Sequence variants of an antibody Fv against an Enterococcus DUF771 domain-containing protein

Target, the DUF771 domain-containing protein: MATQQIEAKVTIDIPDNLILVERVRLKELEDKEFAGQTFTMKDFSARANRSSTWLKDNILNNPSLIKKLDVENGGWVYYPYSQSDRWLFKSQGLIEFIDNELWKYLRRET

Starting Fv: VH: QVQLQESGPGLVKPSQTLSLTCSFSGFSLTTFNVAYGWIRQPSGKGLEWLAYIDYEDDKYYNPSLKSRLTISKDTSKNQVSLKITSVTAADTAVYFCARDRTSSLDYWGQGTLVTVSS VL: DIQMTQSTSSLSASVGDRVTITCRASQRLDHFLAWYQQKPGKAVKLLIYYVAVLRSGVPSRFSGSGSGTDYTLTISSLQQEDFATYFCQQQYTKSPTFGQGTKLEIK

Predicted complex (target, then binder):
């Protein structure tokens, strides 16, 4: 079934404090900004819009995920040693997880 | 290949200071969120945690022994050391070093026996 | 401190047996339980961490389970190389503690 369309000409003013950029170029700038950066639990919590307790219970301490997420197995989580409450994450892996994987755990029934 | 090896005096007289060294190979002591520790085991008895030192030199001690313990790390030599002051026969044990990652001790040395005897 | 109790100090079994070793904590743990294997004159080996996560390179006949205060290590089909002493450990608190150990002997 063909999509119905209406053609219109509109003019959209770009405010002086904004510019138009290509989607590919914007991604390149964003990737460069986060390259080599290590994120904390505060960063993860803010970006996921979930408490640190929720993230630990559902993601980080989830037995089915721990091996995959561990940096020693090619993941993005620097799991804390027993005396530490400091969580550290590779920035690229954390962002990719939030974009591509996190939704699977948000949809679970409680 | 990650390897840990303890080195110690074997025999120490009472009231002296026991010095132990753990040499690491196959990884760097600057690795993020890793700690290094000492555990001991008296003959025929259970394991007792002594101390940890982490990648940023934060130190943690068993409260019952804290006044007698000093842990240190030399990143350039890839070594972790423990000193126990004022030793008695109760300090006779096999001493292990281990790496703490993921809230577990994933690599251990083979242990070194230290006997405290006159 | 959290006390870890392994009520069985010695267990006799034969090759091929299913073996279960138990560990009880004096308070609830929150996923911070590990199991270790010790043989005389050898480095201690981590088998299981986070209650049930099998360390890479550990045979699949080993498994862990439990919650709250009660935890188990199971060997589904005992092999000759599995005769050893097994320790549980909690790392829920800043003072980690070990169980007394369970020695698994040939029947």
């Amino acid at each position: 079934m063909a999509t119905q369309q209406i053609e219109a000409k509109v003019t959209i003013d770009i405010p002086d404090n904004l510019i138009l950029v290509e989607r590919v170029r914007l991604k390149e700038l964003e990737d460069k900004e986060f390259a080599g950066q290590t994120f904390t639990m505060k960063d993860f919590s803010a970006r996921a819009n979930r408490s640190s307790t929720w993230l630990k219970d559902n993601i980080l301490n989830n037995p089915s995920l721990i091996k995959k997420l561990d940096v020693e197995n090619g993941g993005w989580v620097y799991y804390p040693y027993s005396q530490s409450d400091r969580w550290l994450f590779k920035s690229q892996g954390l962002i990719e997880f939030i974009d591509n994987e996190l939704w699977k755990y948000l949809r679970r029934e409680t | 290949q990650v390897q840990l090896q303890e080195s110690g005096p074997g025999l120490v007289k009472p009231s002296q200071t026991l010095s132990l060294t753990c040499s690491f190979s196959g990884f760097s002591l600057t690795t993020f969120n890793v700690a290094y520790g000492w555990i001991r085991q008296p003959s025929g008895k259970g394991l007792e945690w002594l101390a940890y030192i982490d990648y940023e030199d934060d130190k943690y001690y068993n409260p019952s022994l804290k006044s007698r313990l000093t842990i240190s790390k030399d990143t350039s030599k890839n070594q972790v050391s423990l000193k126990i002051t004022s030793v008695t026969a109760a300090d006779t044990a096999v001493y292990f070093c281990a790496r703490d990652r993921t809230s577990s001790l994933d690599y251990w040395g083979q242990g070194t026996l230290v006997t405290v005897s006159s | 401190d959290i006390q870890m109790t392994q009520s069985t100090s010695s267990l006799s079994a034969s090759v091929g047996d299913r073996v279960t070793i138990t560990c009880r904590a004096s308070q609830r743990l929150d996923h911070f339980l590990a199991w270790y294997q010790q043989k005389p004159g050898k480095a201690v080996k981590l088998l299981i961490y986070y209650v049930a996560v099998l360390r890479s390179g550990v045979p699949s006949r080993f498994s862990g389970s439990g919650s709250g205060t009660d935890y188990t290590l199971t060997i589904s089909s005992l092999q000759q190389e599995d005769f050893a002493t097994y320790f549980c450990q909690q790392q829920y608190t800043k003072s980690p503690t070990f169980g007394q150990g369970t020695k698994l002997e040939i029947k």

The site comprised a helical patch around I66 and K67, the acidic loop residues D70 and E72, and a loop spanning Y78 to L88. Target residues carry no prefix, whereas H: and L: mark the binder's heavy and light chains, each numbered sequentially. Initially, the heavy chain covered the loops and the light chain lay mainly against the helical patch. All structures and mutational effects were computed rather than measured. Each step was compared with the baseline, the best design up to that point.

Against the target, the H:T102→P/L:V53→T/L:L54→K variant was predicted to perform far worse than the starting design. H:T102 had rested against Y79 and L:V53 against P63 and K67, while the L:L54 backbone hydrogen-bonded to K67. The variant could not be placed reliably on the target, so its contacts offered no explanation.

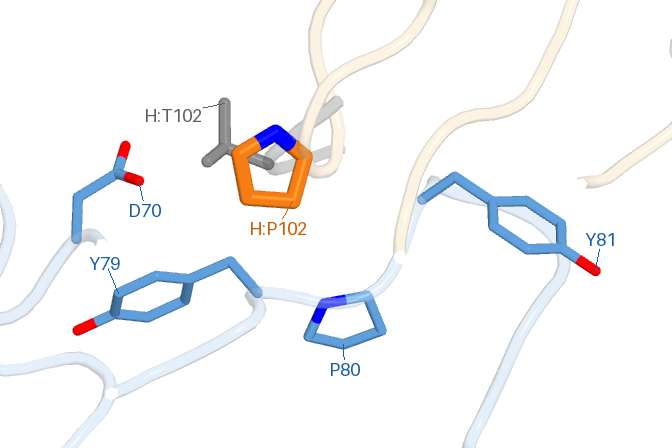
H:T102→P overlaid on the starting pose near Y79 and P80, with the old side chain gray, the new one orange and target residues blue. Here and below, any dashes link polar atoms that lie close in one sampled model; the description keeps to bonds found in a majority of the models.

With H:E56→R, the binder appeared in the model to bind far more tightly, and this became the baseline. In CDR-H2, glutamate had formed a salt bridge with R86; arginine paired with neighboring D85 instead, despite the like charge of R86. L:H31 also gained contact with N61, and L:Y92 with Q83. Replacing a negative charge with a positive one near D85 probably suited this loop better.

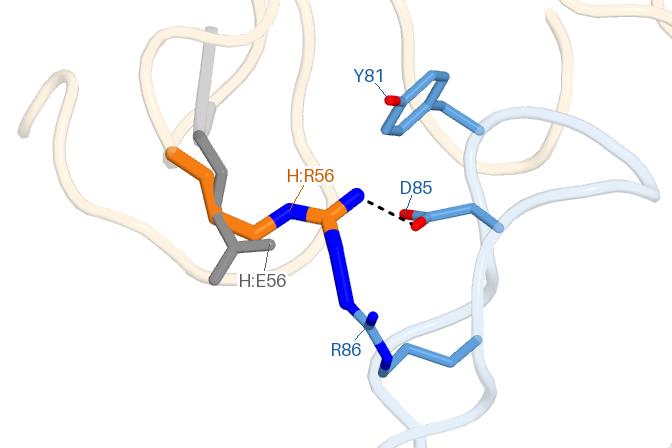
H:E56→R beside Y81, D85 and R86.

Engineering in H:Y52→W/L:F32→L/L:Q91→N was expected to give the target an essentially unchanged partner, and the baseline stood. Position H:52 shifted its contact from Y81 to Q83, adding a hydrogen bond, while L:L32 lost touch with Q83. L:N91 hydrogen-bonded to S82 instead of the Y81 backbone. These gains and losses may have cancelled out.

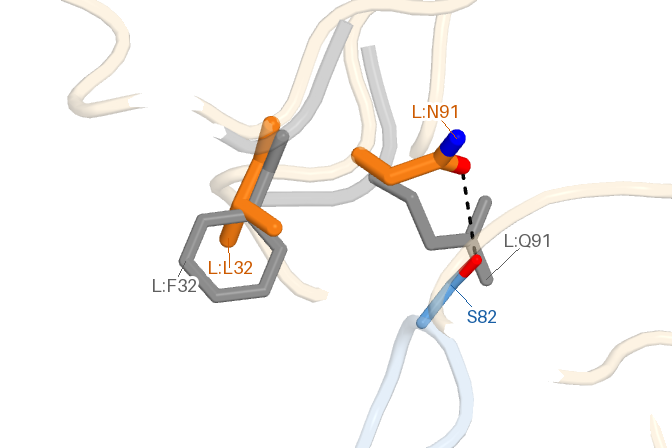
L:Q91→N and L:F32→L near S82, with the earlier binder overlaid on the new pose.

The H:F32→I/H:D54→M/H:S103→V variant was predicted to be far less able to bind. Isoleucine kept Y78 but exchanged T38 and L88 for F34, and methionine lost aspartate's hydrogen bond to Y81. Valine retained a backbone bond to P80 but replaced serine's hydrogen-bonding hydroxyl with nonpolar bulk against Y81 and S82. Either lost polar contacts or crowding could have contributed.

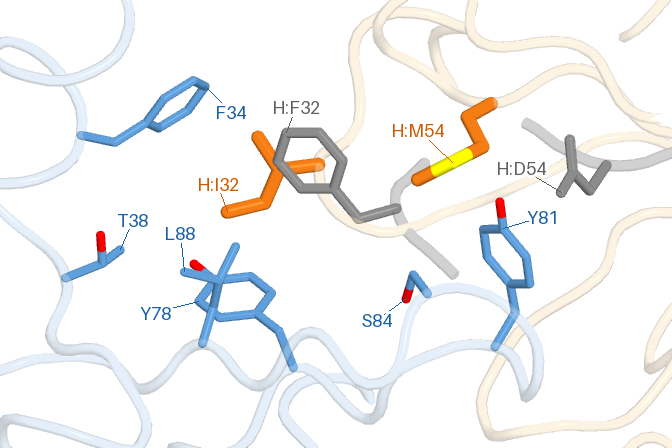
H:F32→I and H:D54→M among F34, T38, Y78, Y81 and L88.

For H:N33→R/H:D100→A/H:T102→M, predicted binding was down. Arginine preserved the hydrogen bonds to the Y78 and R86 backbones but leaned on L88 instead of Y78 and P80. Alanine gave up contact with Y81, and methionine reached D70 as well as Y79. H:S103 also lost its main-chain bond to P80, suggesting that CDR-H3 sat less well.

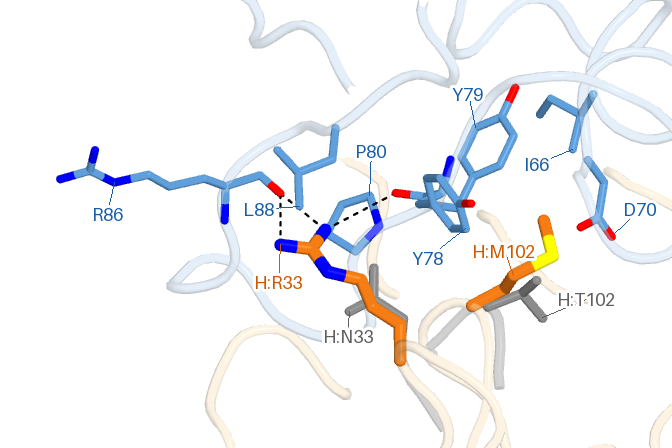
H:N33→R and H:T102→M near D70, Y78, Y79 and L88, with the earlier binder overlaid on the new pose.

Against the target, H:F27→Y/H:T102→I/H:S103→G was predicted to perform better than the baseline, and all three mutations were carried forward. H:Y27 only grazed E72, while H:I102 kept the Y79 contact with a more hydrophobic side chain. H:G103 formed a backbone-to-backbone hydrogen bond with Y81 in place of serine's bonds to P80 and Y81, and L:Y50 gained a bond to N61. A closer fit of CDR-H3 was plausible, although no single mutation could be credited.

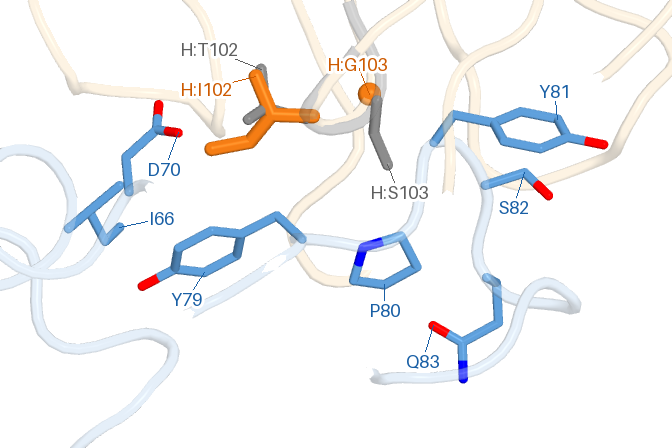
H:T102→I and H:S103→G along Y79, P80, Y81 and S82.

With H:V34→F/L:D30→E/L:Y92→T, the modelled binder appeared to bind far less tightly. Valine had scarcely reached Y81, whereas phenylalanine pressed against E72. L:E30 gained a hydrogen bond to Q83, and L:T92 stayed against that residue but lost the backbone bond to it. H:D100 and L:K94 both lost contact with Y81. An aromatic ring beside the charged E72 was one possible cost.

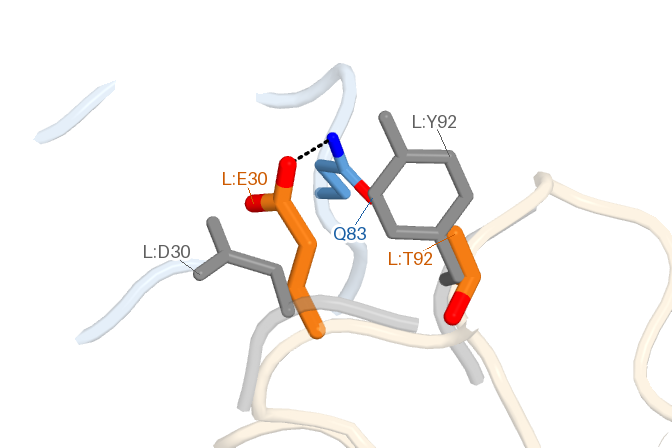
L:Y92→T and L:D30→E around Q83.

Introducing H:F32→Y/H:N33→W/L:Y92→S was expected to make the binder a looser partner. H:Y32 lost the contacts with T38, Y78 and L88, and L:S92 disengaged from Q83. Tryptophan spread over Y78, Y81, R86 and L88 but no longer bonded to the R86 backbone. The H:R56 salt bridge and H:G103 backbone bond also disappeared, suggesting that the combination disturbed the fit along the loop.

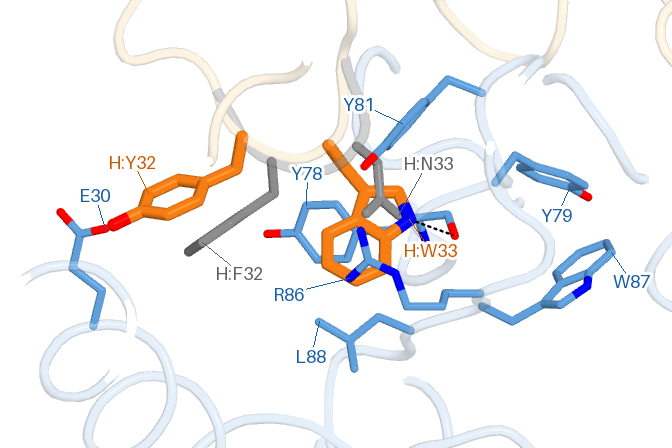
H:N33→W and H:F32→Y near Y78, Y81, R86 and L88, with the earlier binder overlaid on the new pose.

L:Y49→R was predicted to leave the binder about as able to bind as before, and was not retained. This framework tyrosine had only brushed I66 and K67. Arginine approached D70 without forming a salt bridge, consistent with a peripheral position.

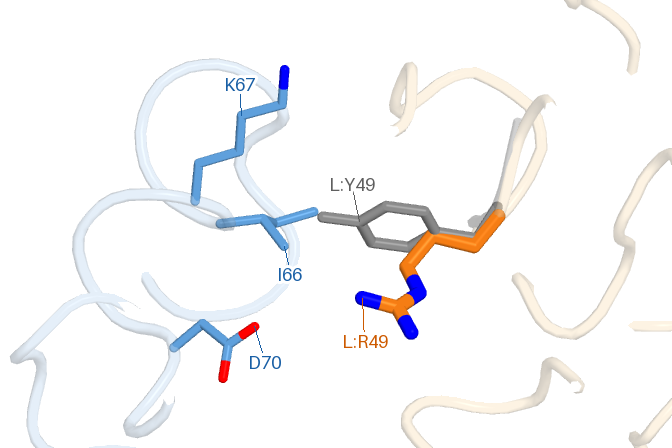
L:Y49→R near I66, K67 and D70.

For L:Y92→T alone, computed binding was essentially flat. Threonine still lay against Q83, though without the backbone hydrogen bond, so neither that bond nor the ring seemed essential. The large loss in the earlier step containing this mutation therefore probably involved H:V34→F, L:D30→E or the combination.

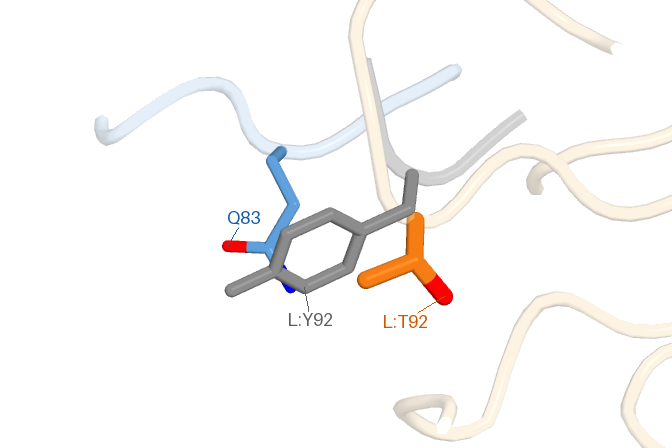
L:Y92→T beside Q83.

Against the target, H:R56→K was predicted to perform on par with the baseline, which kept arginine. Lysine made only glancing contact with D85 and R86, while H:Y55 gained a hydrogen bond to D85. The earlier benefit at H:56 may thus have owed more to removing the acid or adding positive charge than to a particular salt bridge.

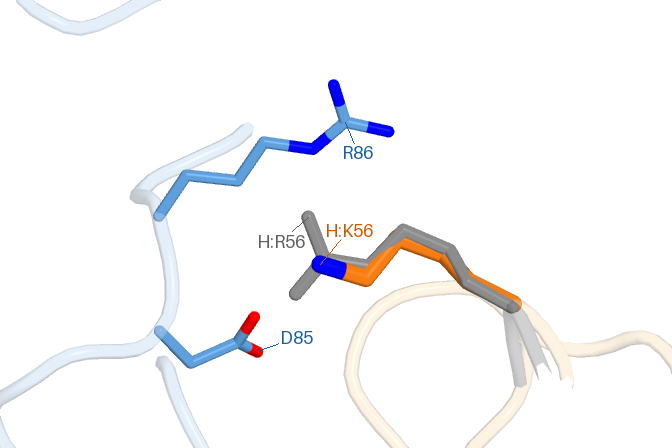
H:R56→K beside D85 and R86.

With H:R101→Y/L:L54→W/L:K94→V, the binder appeared in the prediction to bind far less tightly. Tyrosine hydrogen-bonded to D70 but could not reproduce arginine's salt bridges with D70 and E72. L:K94 had lain against Y81, S84 and D85, whereas valine only skimmed S82 and S84. L:W54 kept the backbone bond to K67. Removing two positive charges near target acids was a likely, though not isolated, cause.

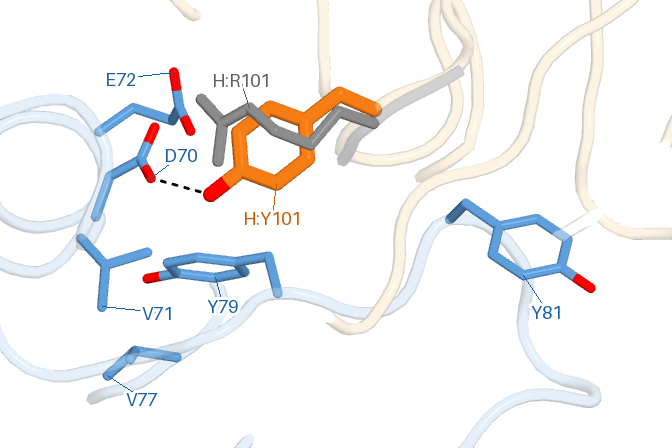
H:R101→Y near D70, E72 and Y79.

Engineering in H:G103→I was expected to give the target a far looser partner. Isoleucine lay against Y81 and S82, but glycine's backbone bond to Y81 was gone. L:F32 and L:Q91 lost their S82 contacts, and L:Y92 its backbone bond to Q83. This single mutation suggested that there was little room for a branched side chain, in keeping with the earlier variant carrying valine here.

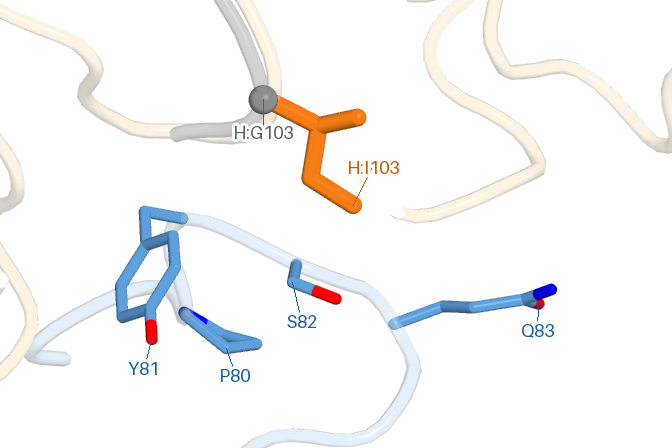
H:G103→I against P80, Y81, S82 and Q83.

The H:R99→N/L:D30→Q/L:S56→W variant was predicted to be less able to bind. Neutral, shorter asparagine lost the salt bridge to E72. Position L:30 remained marginal to Q83, and L:56 lost its faint contact with K67. The missing charge pair was the most evident explanation, although it was not tested separately.

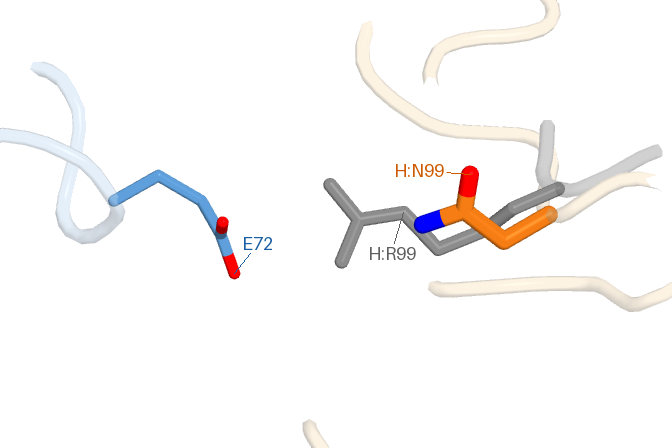
H:R99→N near E72.

For H:T31→N/H:N33→I/H:R99→K, predicted binding was sharply down. Lysine preserved the E72 salt bridge, and H:31 lost only a slight contact with Y78. Isoleucine touched Y78 and L88 but could not supply asparagine's hydrogen bonds to the Y78 and R86 backbones, and H:R56 parted from D85. A nonpolar branch may have fitted poorly against this backbone, though the other mutations could have contributed.

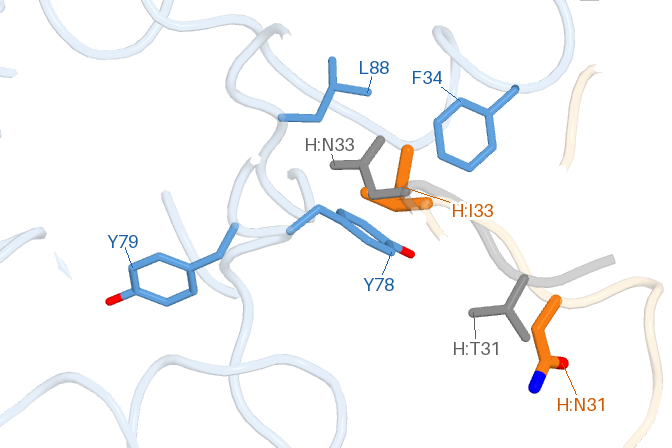
H:N33→I and H:T31→N near F34, Y78 and L88, with the earlier binder overlaid on the new pose.

Against the target, H:N33→S was computed to perform about as well as the baseline. Serine stayed against Y78 but lost the P80 contact and both hydrogen bonds to the target backbone, while H:Y55 gained one to D85. Asparagine's bonds therefore seemed dispensable when its replacement was small and polar, unlike the arginine, tryptophan and isoleucine tried earlier.

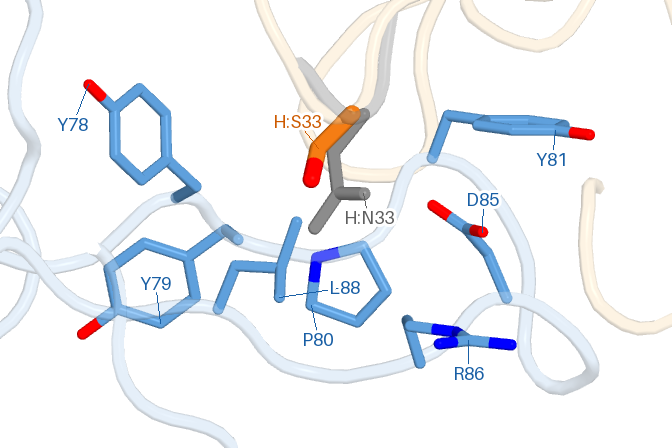
H:N33→S near Y78, P80 and R86.

With H:F32→I/L:Y50→V/L:S56→H, the modelled binder appeared to bind about as tightly as before. H:I32 again contacted F34 and Y78, L:V50 stayed against N61 and I66 without the hydrogen bond to N61, and L:H56 remained at the fringe of K67. L:D30 gained a salt bridge with target K56. Hydrophobic replacements seemed tolerable at H:32 and L:50, although the new bridge may have masked a cost.

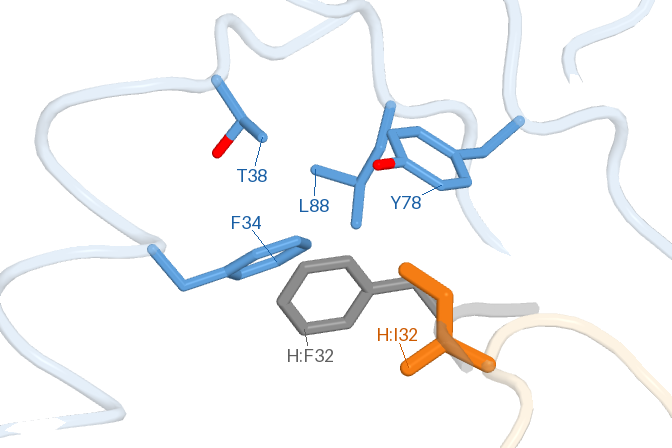
H:F32→I among F34, T38, Y78 and L88.

Introducing L:Y49→Q was expected to leave the binder a largely unchanged partner. Tyrosine's slight contacts with I66 and K67 vanished, and glutamine made no lasting ones of its own. As with arginine, the result suggested that this position contributed little.

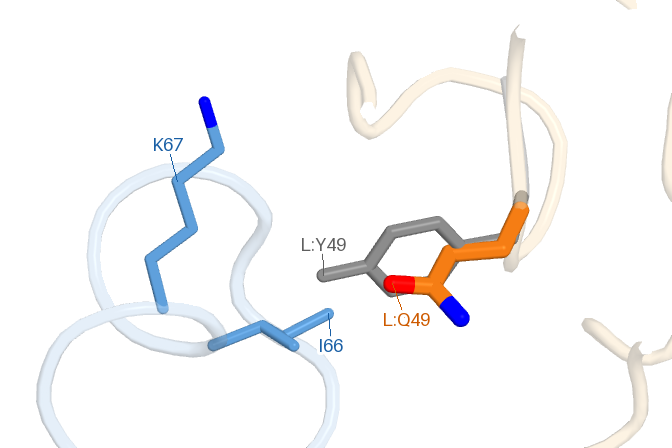
L:Y49→Q near I66 and K67.

The best design overall carried H:F27→Y/H:E56→R/H:T102→I/H:S103→G. It was predicted to bind far better than the starting Fv, and its interface was modelled with confidence.

Final Fv: VH: QVQLQESGPGLVKPSQTLSLTCSFSGYSLTTFNVAYGWIRQPSGKGLEWLAYIDYRDDKYYNPSLKSRLTISKDTSKNQVSLKITSVTAADTAVYFCARDRIGSLDYWGQGTLVTVSS VL: DIQMTQSTSSLSASVGDRVTITCRASQRLDHFLAWYQQKPGKAVKLLIYYVAVLRSGVPSRFSGSGSGTDYTLTISSLQQEDFATYFCQQQYTKSPTFGQGTKLEIK

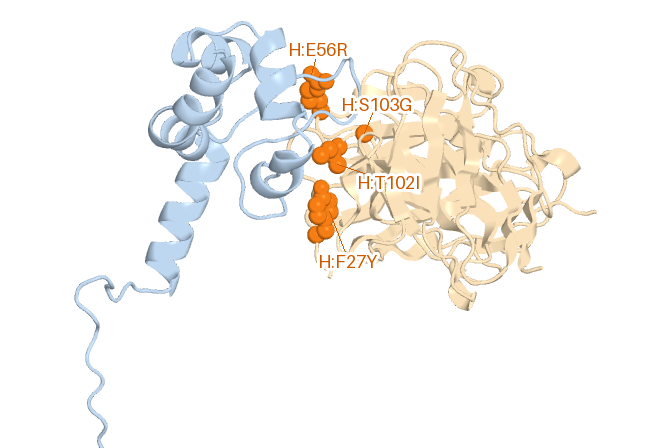
The whole final complex, with the target pale blue, the binder pale orange and side chains that differ from the start as orange spheres.

Overall, the predictions favored a binder that fitted closely along the Y78 to L88 loop and met the target's acids with positive charge. That meant arginine or lysine at H:56 near D85 and, on the weaker evidence of combined mutations, basic residues at H:99 and H:101 facing the D70 and E72 patch and at L:94 beside D85. Along the loop, they favored glycine at H:103, a small polar residue at H:33, and hydrophobic side chains at H:32 against Y78 and H:102 against Y79. H:D54 and H:D100 contacted Y81 in the best design, but neither was varied alone. L:49 and L:92 tolerated the single substitutions tried, without gain.

The clearest features to avoid were glutamate at H:56 and a bulky, branched side chain at H:103. Large residues at H:33 or H:34, proline at H:102 and loss of the CDR-H3 arginines' charges were also suspect, having appeared only in combinations predicted to bind worse.